# Editing a minibinder against a Rickenella mellea phosphotransferase-domain protein

How does a small helical protein grip a surface that mixes positive charges, negative charges and nonpolar spots? That is the problem at this site on the aminoglycoside phosphotransferase domain-containing protein of Rickenella mellea, where arginines and a lysine lie among acidic residues, prolines and a cysteine.

Target sequence, possibly one domain of the protein: MTPWHPKVVGRFGTVPDNPRERDFYGPFNKLLHDPSLFSVDSDFAVALQRPHPNINQVGSSPSFVVTHGTKPVFVLQINDPRRICDPSARRNADLRMRTVIQDLIPSCPLPTLDGVCTFGTKLCFYRVDQQTITLPFVVEGDRDEEAISSPLEHWICDVLERKGADQLNSVVRQIKETCEGIPW

Starting minibinder, 65 residues: NFTPERALKALEEARKRNAGKSIIKQMEKAMARIEKQQKKDDPDKDDISDALYYVYKGKEKAERQ

Folding the sequences together gives this model.
Amino acid sequence: MTPWHPKVVGRFGTVPDNPRERDFYGPFNKLLHDPSLFSVDSDFAVALQRPHPNINQVGSSPSFVVTHGTKPVFVLQINDPRRICDPSARRNADLRMRTVIQDLIPSCPLPTLDGVCTFGTKLCFYRVDQQTITLPFVVEGDRDEEAISSPLEHWICDVLERKGADQLNSVVRQIKETCEGIPW
Amino acid sequence: NFTPERALKALEEARKRNAGKSIIKQMEKAMARIEKQQKKDDPDKDDISDALYYVYKGKEKAERQ
């Protein structure tokens, strides 16, 4: 069982059997405000942002950006759940996440900027530091096949299962701890 | 990658587990879409990918029973 508030889990249960990307914005917005994550009582704010004012029609989906004050500390990107089995869709999702992180990292006060890319409830974790451009933060063992950008094995964690929930909690806990050490 | 070959194996495993009839029917309908595309000279890769999603979803439902 996940640590999420029952109403967060329930919100994911409202997603229809033939889901679209838009069906997940409500559930993930509610999740990001879970007491174990970026609670409404905290100094964190959750906003849905586009990376550029002049919207590129192709591939310009908005991202959830979590801030402390005005400084970005976490990114979550939602993709069309029905495209998870399409290698091109996974490659495009990977490129978009990396672009968003690179755009935000100069303003990030943390040594790394973490992100999560989703297809439905399936998660792929990213961590990029300001000193190096790293490949996605993924489960160990997935890195040997660089010819296949963003393989399906990168999305083995599910936000509604213990492993995915624990990993997301761990990432956010580290962000909160690091933020406590920063003179804002 | 979740290929058509892996999808067919997933359907066979769901049948072995006696997954619910609606789960099996969804997976079979999706496999039929994949097989129809594979017979064409120029298969629609987007349709195959969409169908693979439904086989994949059925596989997860069957594993949770």

All structures and binding effects here are model predictions, and experiments might show otherwise. Each mutant makes one edit to the binder and is compared with the baseline, the best design up to that point.

## R64I

What happens if Arg64, near the end of the binder's third helix, becomes isoleucine?

Prediction: The calculation strongly disfavors it. Arg64 forms salt bridges with target Asp158 and Glu161, despite lying near the positive target Lys122. Isoleucine cannot pair with acids, which may be why the mutant has no reliable placement.

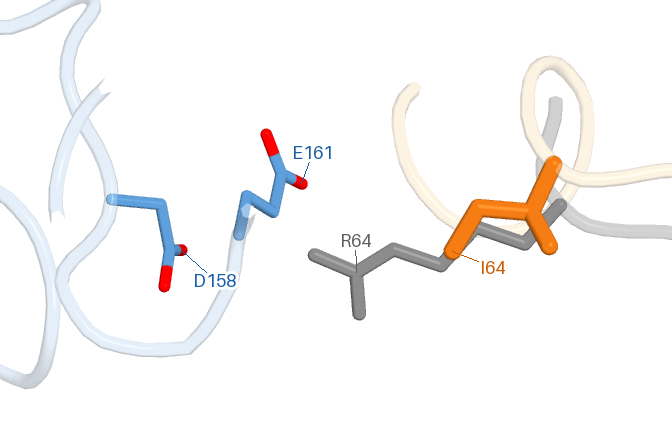
R64I beside target Asp158 and Glu161, with the old side chain gray, the new one orange and target residues blue. Throughout, dashed lines are the polar contacts of just the one model drawn; the discussion ignores those that don't recur across predictions.

## D46Y

How does tyrosine fare in place of Asp46, early in the third helix?

Prediction: This mutant is heavily disfavored. Asp46 pairs with target Arg83 while sitting near the like-charged target Asp86. With tyrosine, the binding arrangement becomes uncertain, suggesting that the salt bridge is worth more than relief from repulsion, or that the ring fits poorly.

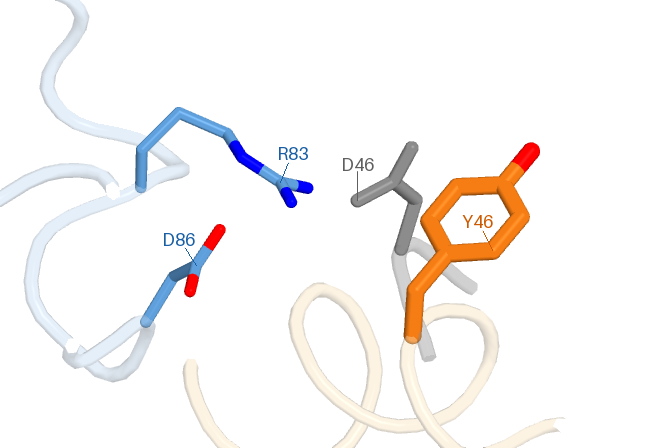
D46Y with target Arg83 and Asp86.

## Y54M

What if Tyr54, midway along that helix, becomes methionine?

Prediction: The calculation comes down hard against it. Tyr54 hydrogen-bonds to Asn18 in a target loop. Methionine has neither the hydroxyl nor the rigid ring, and no dependable complex emerges.

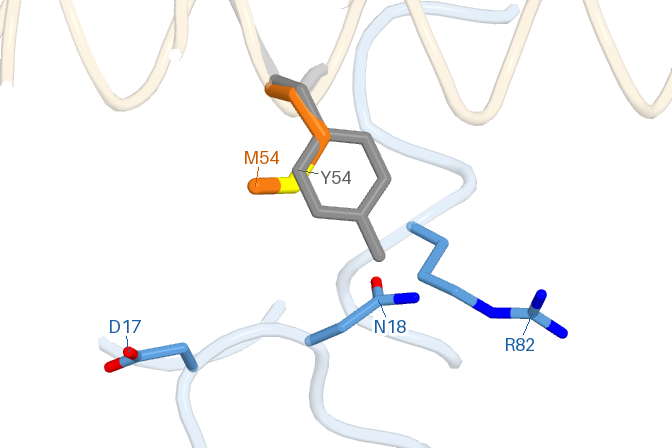
Y54M with target Asp17, Asn18 and Arg82.

## N1D

What follows from changing Asn1, in the binder's opening loop, to aspartate?

Prediction: The calculation favors it, and N1D enters the baseline. Asn1 hydrogen-bonds to target Arg90, whereas Asp1 forms a salt bridge with it. The two side chains are almost the same shape, so the added charge is the likely benefit.

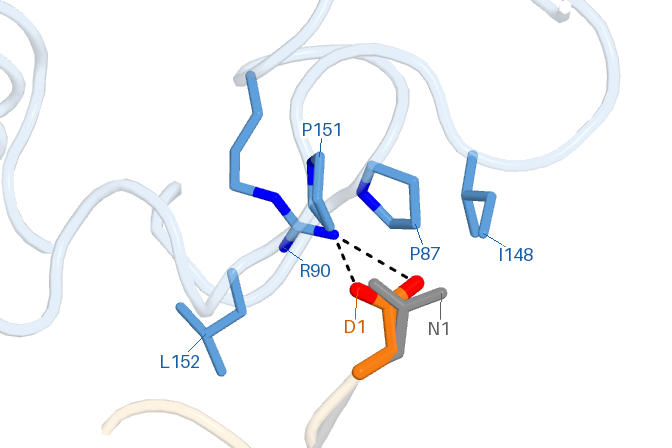
N1D with target Pro87, Arg90 and Leu152.

## K57R

How does arginine compare with Lys57 in the third helix?

Prediction: K57R is favored and is carried forward alongside N1D. Lys57 hydrogen-bonds to the backbone of target Asp17 in the starting design, but has no steady partner after N1D. Arg57 makes both that backbone bond and a salt bridge to Asp17, probably helped by its broad, donor-rich guanidinium group. Binder Gln26 also gains a hydrogen bond to Asp17.

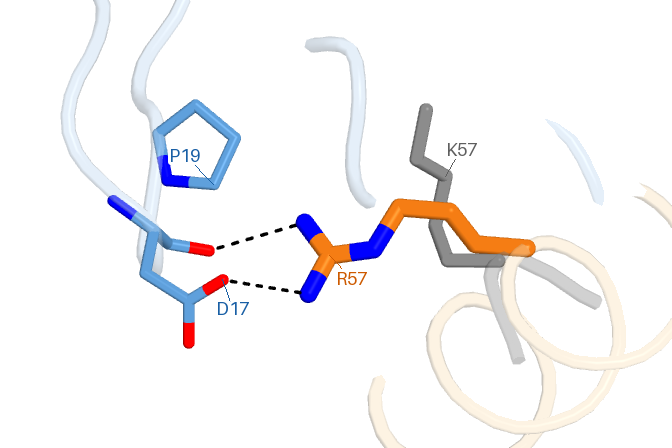
K57R with target Asp17 and Pro19.

## F2L

What does leucine do in place of Phe2 in the opening loop?

Prediction: It is strongly disfavored. Phe2 rests against target Cys85, while Leu2 only grazes Cys85 and target Leu152. Elsewhere, binder Tyr56 gains contact with target Ile84, and binder Asp1 hydrogen-bonds to the Leu152 backbone but nears the like-charged target Glu153. The smaller side chain seems to leave this spot underfilled.

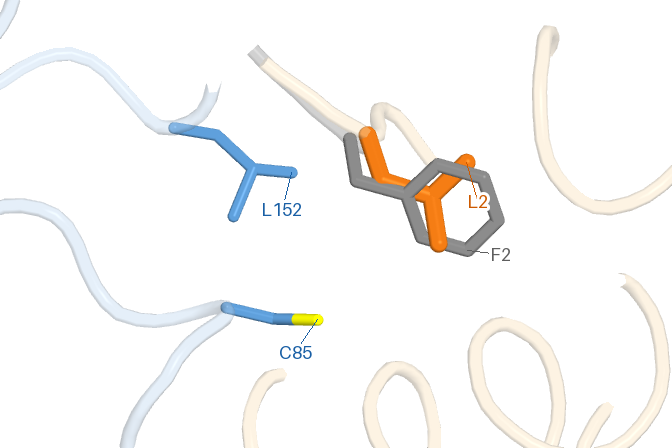
F2L with target Cys85 and Leu152.

## Y53I

What if isoleucine replaces Tyr53 in the middle of the third helix?

Prediction: The calculation disfavors this by a wide margin. Tyr53 lies against target Pro19, Pro81 and Arg82, linking a loop and a helix. The mutant cannot be placed with confidence, plausibly because a short, branched side chain cannot span that surface.

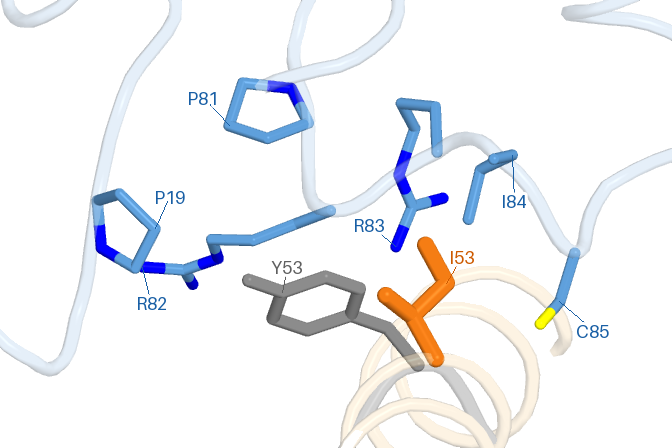
Y53I, laid onto the earlier design's pose, with target Pro19, Pro81 and Arg82.

## F2Y

How is a tyrosine at binder position 2 received?

Prediction: It is disfavored, though less severely than leucine. Tyr2 keeps phenylalanine's contact with target Cys85 and adds target Leu152, but binder Tyr56 loses its own contact with Cys85. The ring appears useful, while the extra hydroxyl may disturb the neighboring packing.

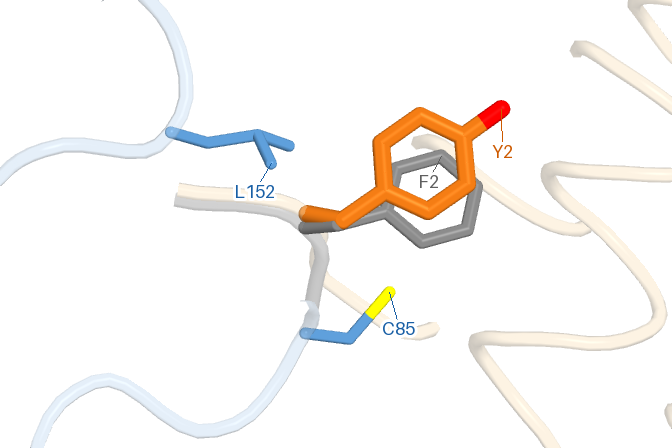
F2Y with target Cys85 and Leu152.

## R57E

What comes of reversing the charge at binder position 57?

Prediction: R57E is sharply disfavored. Arginine's salt bridge and backbone hydrogen bond to target Asp17 disappear, and glutamate hardly reaches that residue. Binder Gln26 loses its bond to Asp17 too. An acid is presumably a poor partner for this acidic loop position.

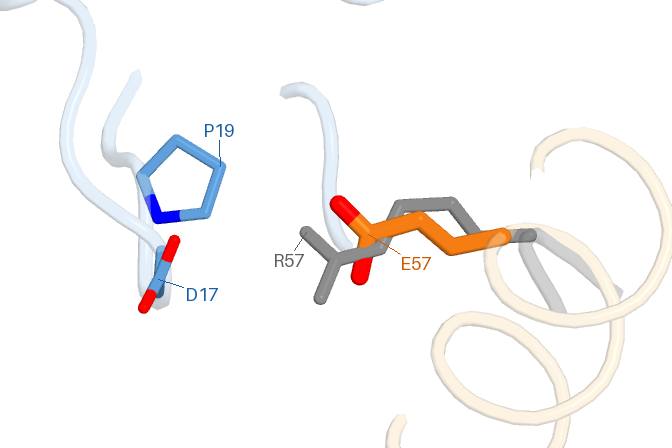
R57E with target Asp17 and Pro19.

## F2E

What about glutamate in place of the binder's Phe2?

Prediction: The calculation weighs heavily against it. Phenylalanine covers target Cys85, but the charged replacement yields no trustworthy complex. Together with leucine and tyrosine, this suggests that the spot suits a fully nonpolar aromatic ring.

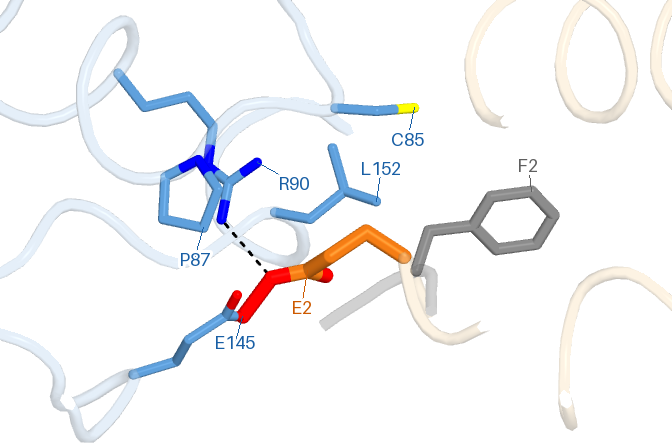
F2E with target Cys85, Arg90 and Leu152.

## Y54N

How does asparagine perform in place of the binder's Tyr54?

Prediction: The mutant is strongly disfavored. Asn54 hydrogen-bonds to target Arg82 instead of Asn18, and the interface shifts. Binder Tyr53 trades target Pro19 for Ile84, and binder Tyr56 meets target Lys122. Binder Gln26 and Asp46 lose their links to target Asp17 and Arg83, respectively. A hydrogen bond to another partner apparently cannot replace tyrosine's reach and shape.

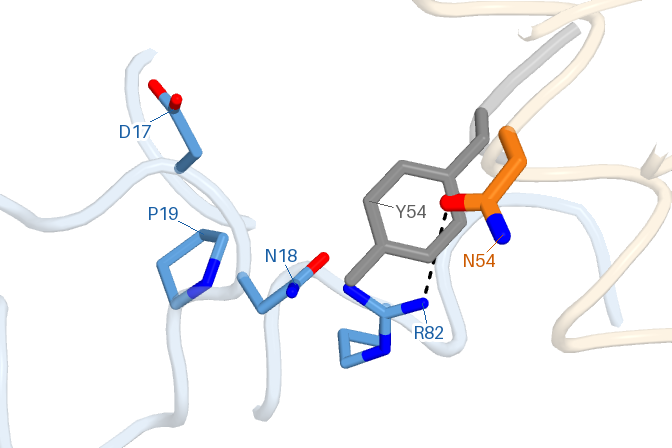
Y54N with target Asn18, Pro19 and Arg82.

## S49G

What happens when Ser49, in the third helix, becomes glycine?

Prediction: The calculation strongly disfavors S49G. Serine hydrogen-bonds to the backbone of target Asp86, whereas glycine only brushes target Arg82 and Cys85. Binder Tyr53 also loses contact with target Pro19. Removing the side chain probably leaves a gap, and glycine tends to loosen helices.

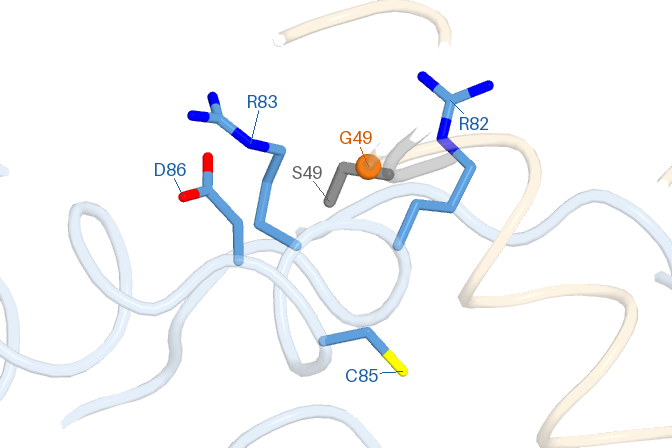
S49G with target Arg82, Cys85 and Asp86.

## R64E

What is the effect of glutamate at binder position 64?

Prediction: It is heavily disfavored. Arginine's salt bridges to target Asp158 and Glu161 give way to a like-charge approach to Glu161. Binder Gln26 and Arg57 both release target Asp17, although binder Arg6 gains a salt bridge to target Glu153. As with isoleucine, losing the positive charge seems costly.

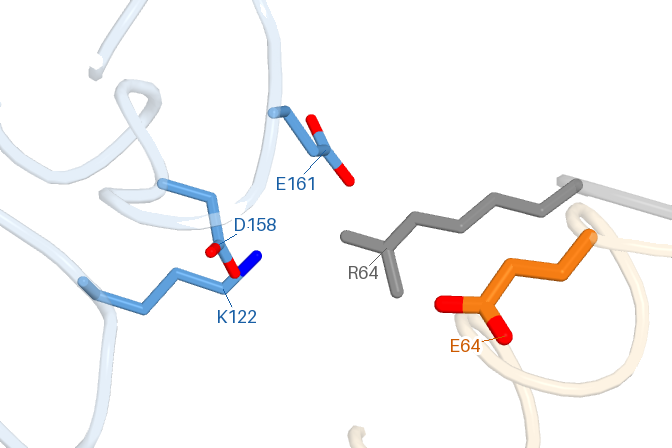
R64E with target Lys122, Asp158 and Glu161.

## L52V

How does valine compare with Leu52 in the third helix?

Prediction: The calculation finds L52V far less favorable. Leu52 nestles against target Cys85, and with valine the binder's position is unresolved. Valine is shorter and less suited to helices, and either property could be responsible.

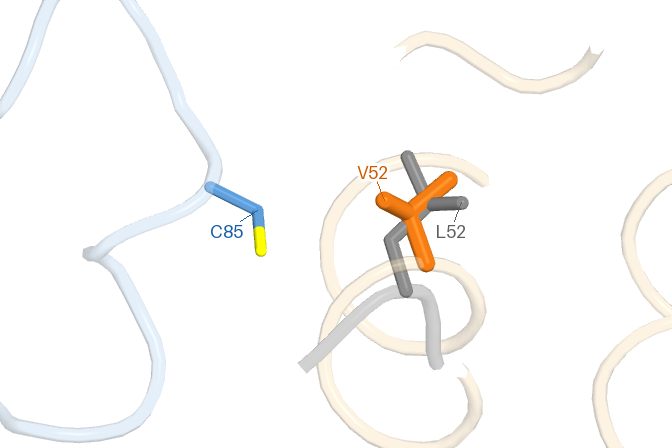
L52V with target Cys85.

## Y54R

What if the binder's Tyr54 becomes arginine?

Prediction: This edit is strongly disfavored. Tyrosine bonds to target Asn18, but arginine gives no credible arrangement despite its length and hydrogen-bond donors. Since methionine and asparagine also fare badly, the combination of a rigid ring and a polar tip probably matters.

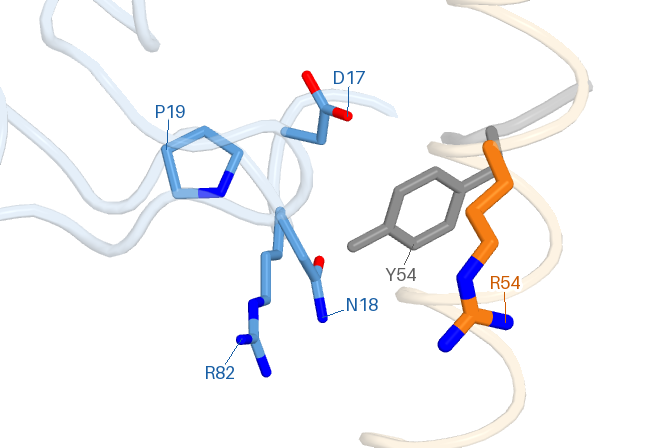
Y54R with target Asp17, Asn18 and Arg82.

## S49V

What does valine do at binder position 49?

Prediction: The calculation rates it about even, so the baseline keeps serine. Val49 gives up the hydrogen bond to the backbone of target Asp86 and instead presses against target Arg83 and Asp86. Binder Asp46 also no longer sits close to Asp86. These gains may offset the lost bond, which glycine cannot do.

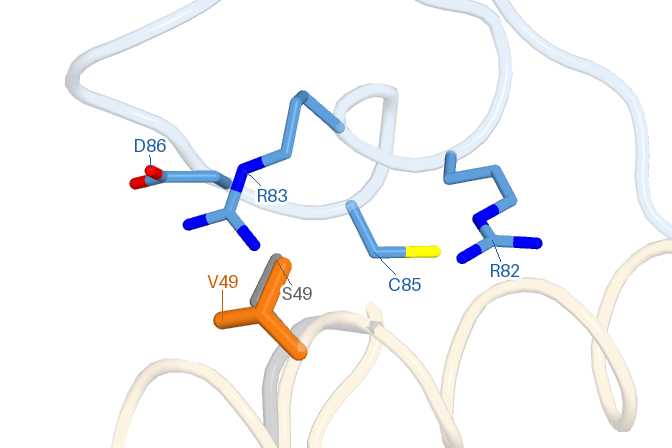
S49V with target Arg83 and Asp86.

## D1W

How does tryptophan fare as the binder's first residue?

Prediction: D1W is disfavored by a large margin. Asp1 pairs with target Arg90, and the bulky, neutral replacement leaves the complex poorly defined. Given the earlier asparagine result, a small polar group, preferably negative, seems to suit this position.

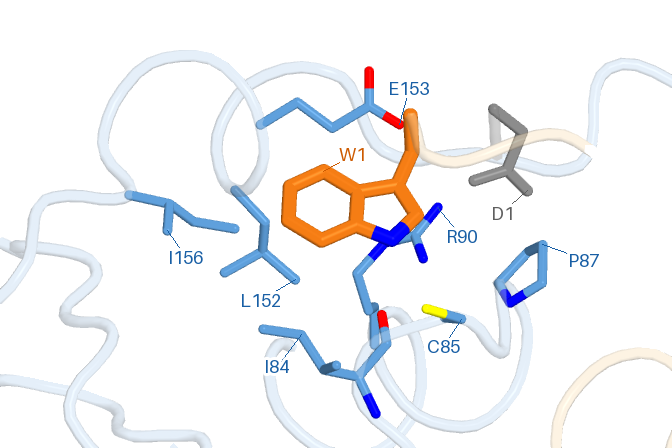
D1W with target Pro87, Arg90 and Leu152.

## S49Y

What results from tyrosine in place of the binder's Ser49?

Prediction: The calculation favors S49Y, and it joins the baseline. Serine's hydrogen bond to the target Asp86 backbone is replaced by packing across target Cys85, Asp86 and Pro87. With glycine far worse and valine level, the series suggests that broad surface coverage can outweigh one hydrogen bond here.

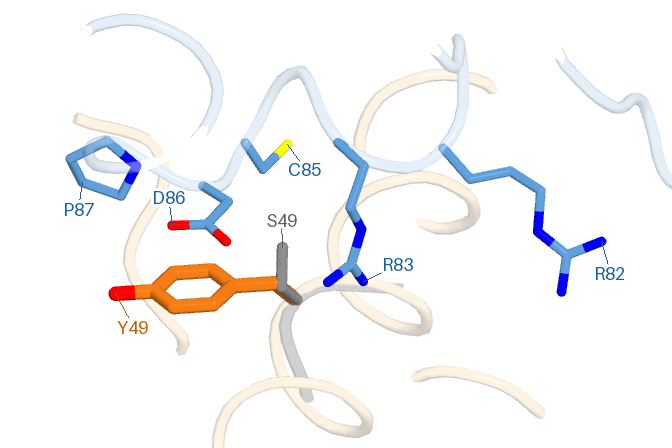
S49Y with target Cys85, Asp86 and Pro87.

## N1D, K57R and S49Y together

The best design carries these three edits. The calculation strongly favors it over the starting design and models its interface with confidence.

Final sequence: DFTPERALKALEEARKRNAGKSIIKQMEKAMARIEKQQKKDDPDKDDIYDALYYVYRGKEKAERQ

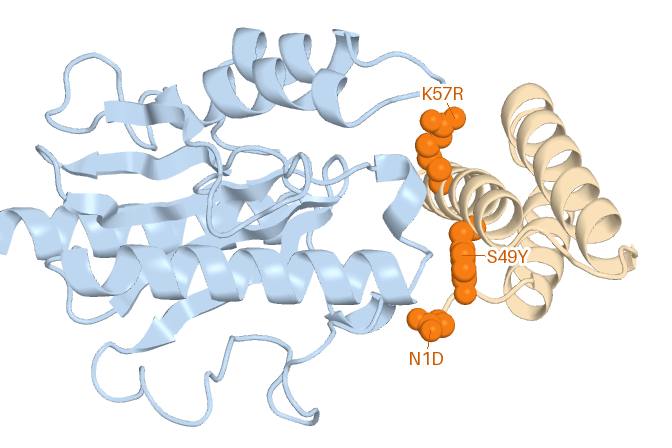
The final complex, with the target pale blue, the binder pale orange and the side chains that differ from the start as orange spheres.

## What does this target want from a binder?

The predictions favor close packing around target Cys85, supplied by binder Phe2, Tyr49, Leu52 and Tyr56. Position 2 does best with phenylalanine, 49 with a broad ring and 52 with leucine's length. Tyrosine is also preferred at binder position 53, against target Pro19, Pro81 and Arg82, and at 54, bonding to target Asn18.

Around this packing, the predictions favor matched charges: binder Asp1 with target Arg90, binder Asp46 with target Arg83, and binder Arg57 with target Asp17. Binder Asp50 and Glu60 pair with target Arg82 and Lys122, though neither is tested by an edit. Arginine is also preferred at binder position 64, although its earlier salt bridges to target Asp158 and Glu161 are not among the final model's contacts.

The calculation argues against shrinking the packing residues, putting acids at binder positions 2, 57 or 64, and trading salt bridges for neutral bulk.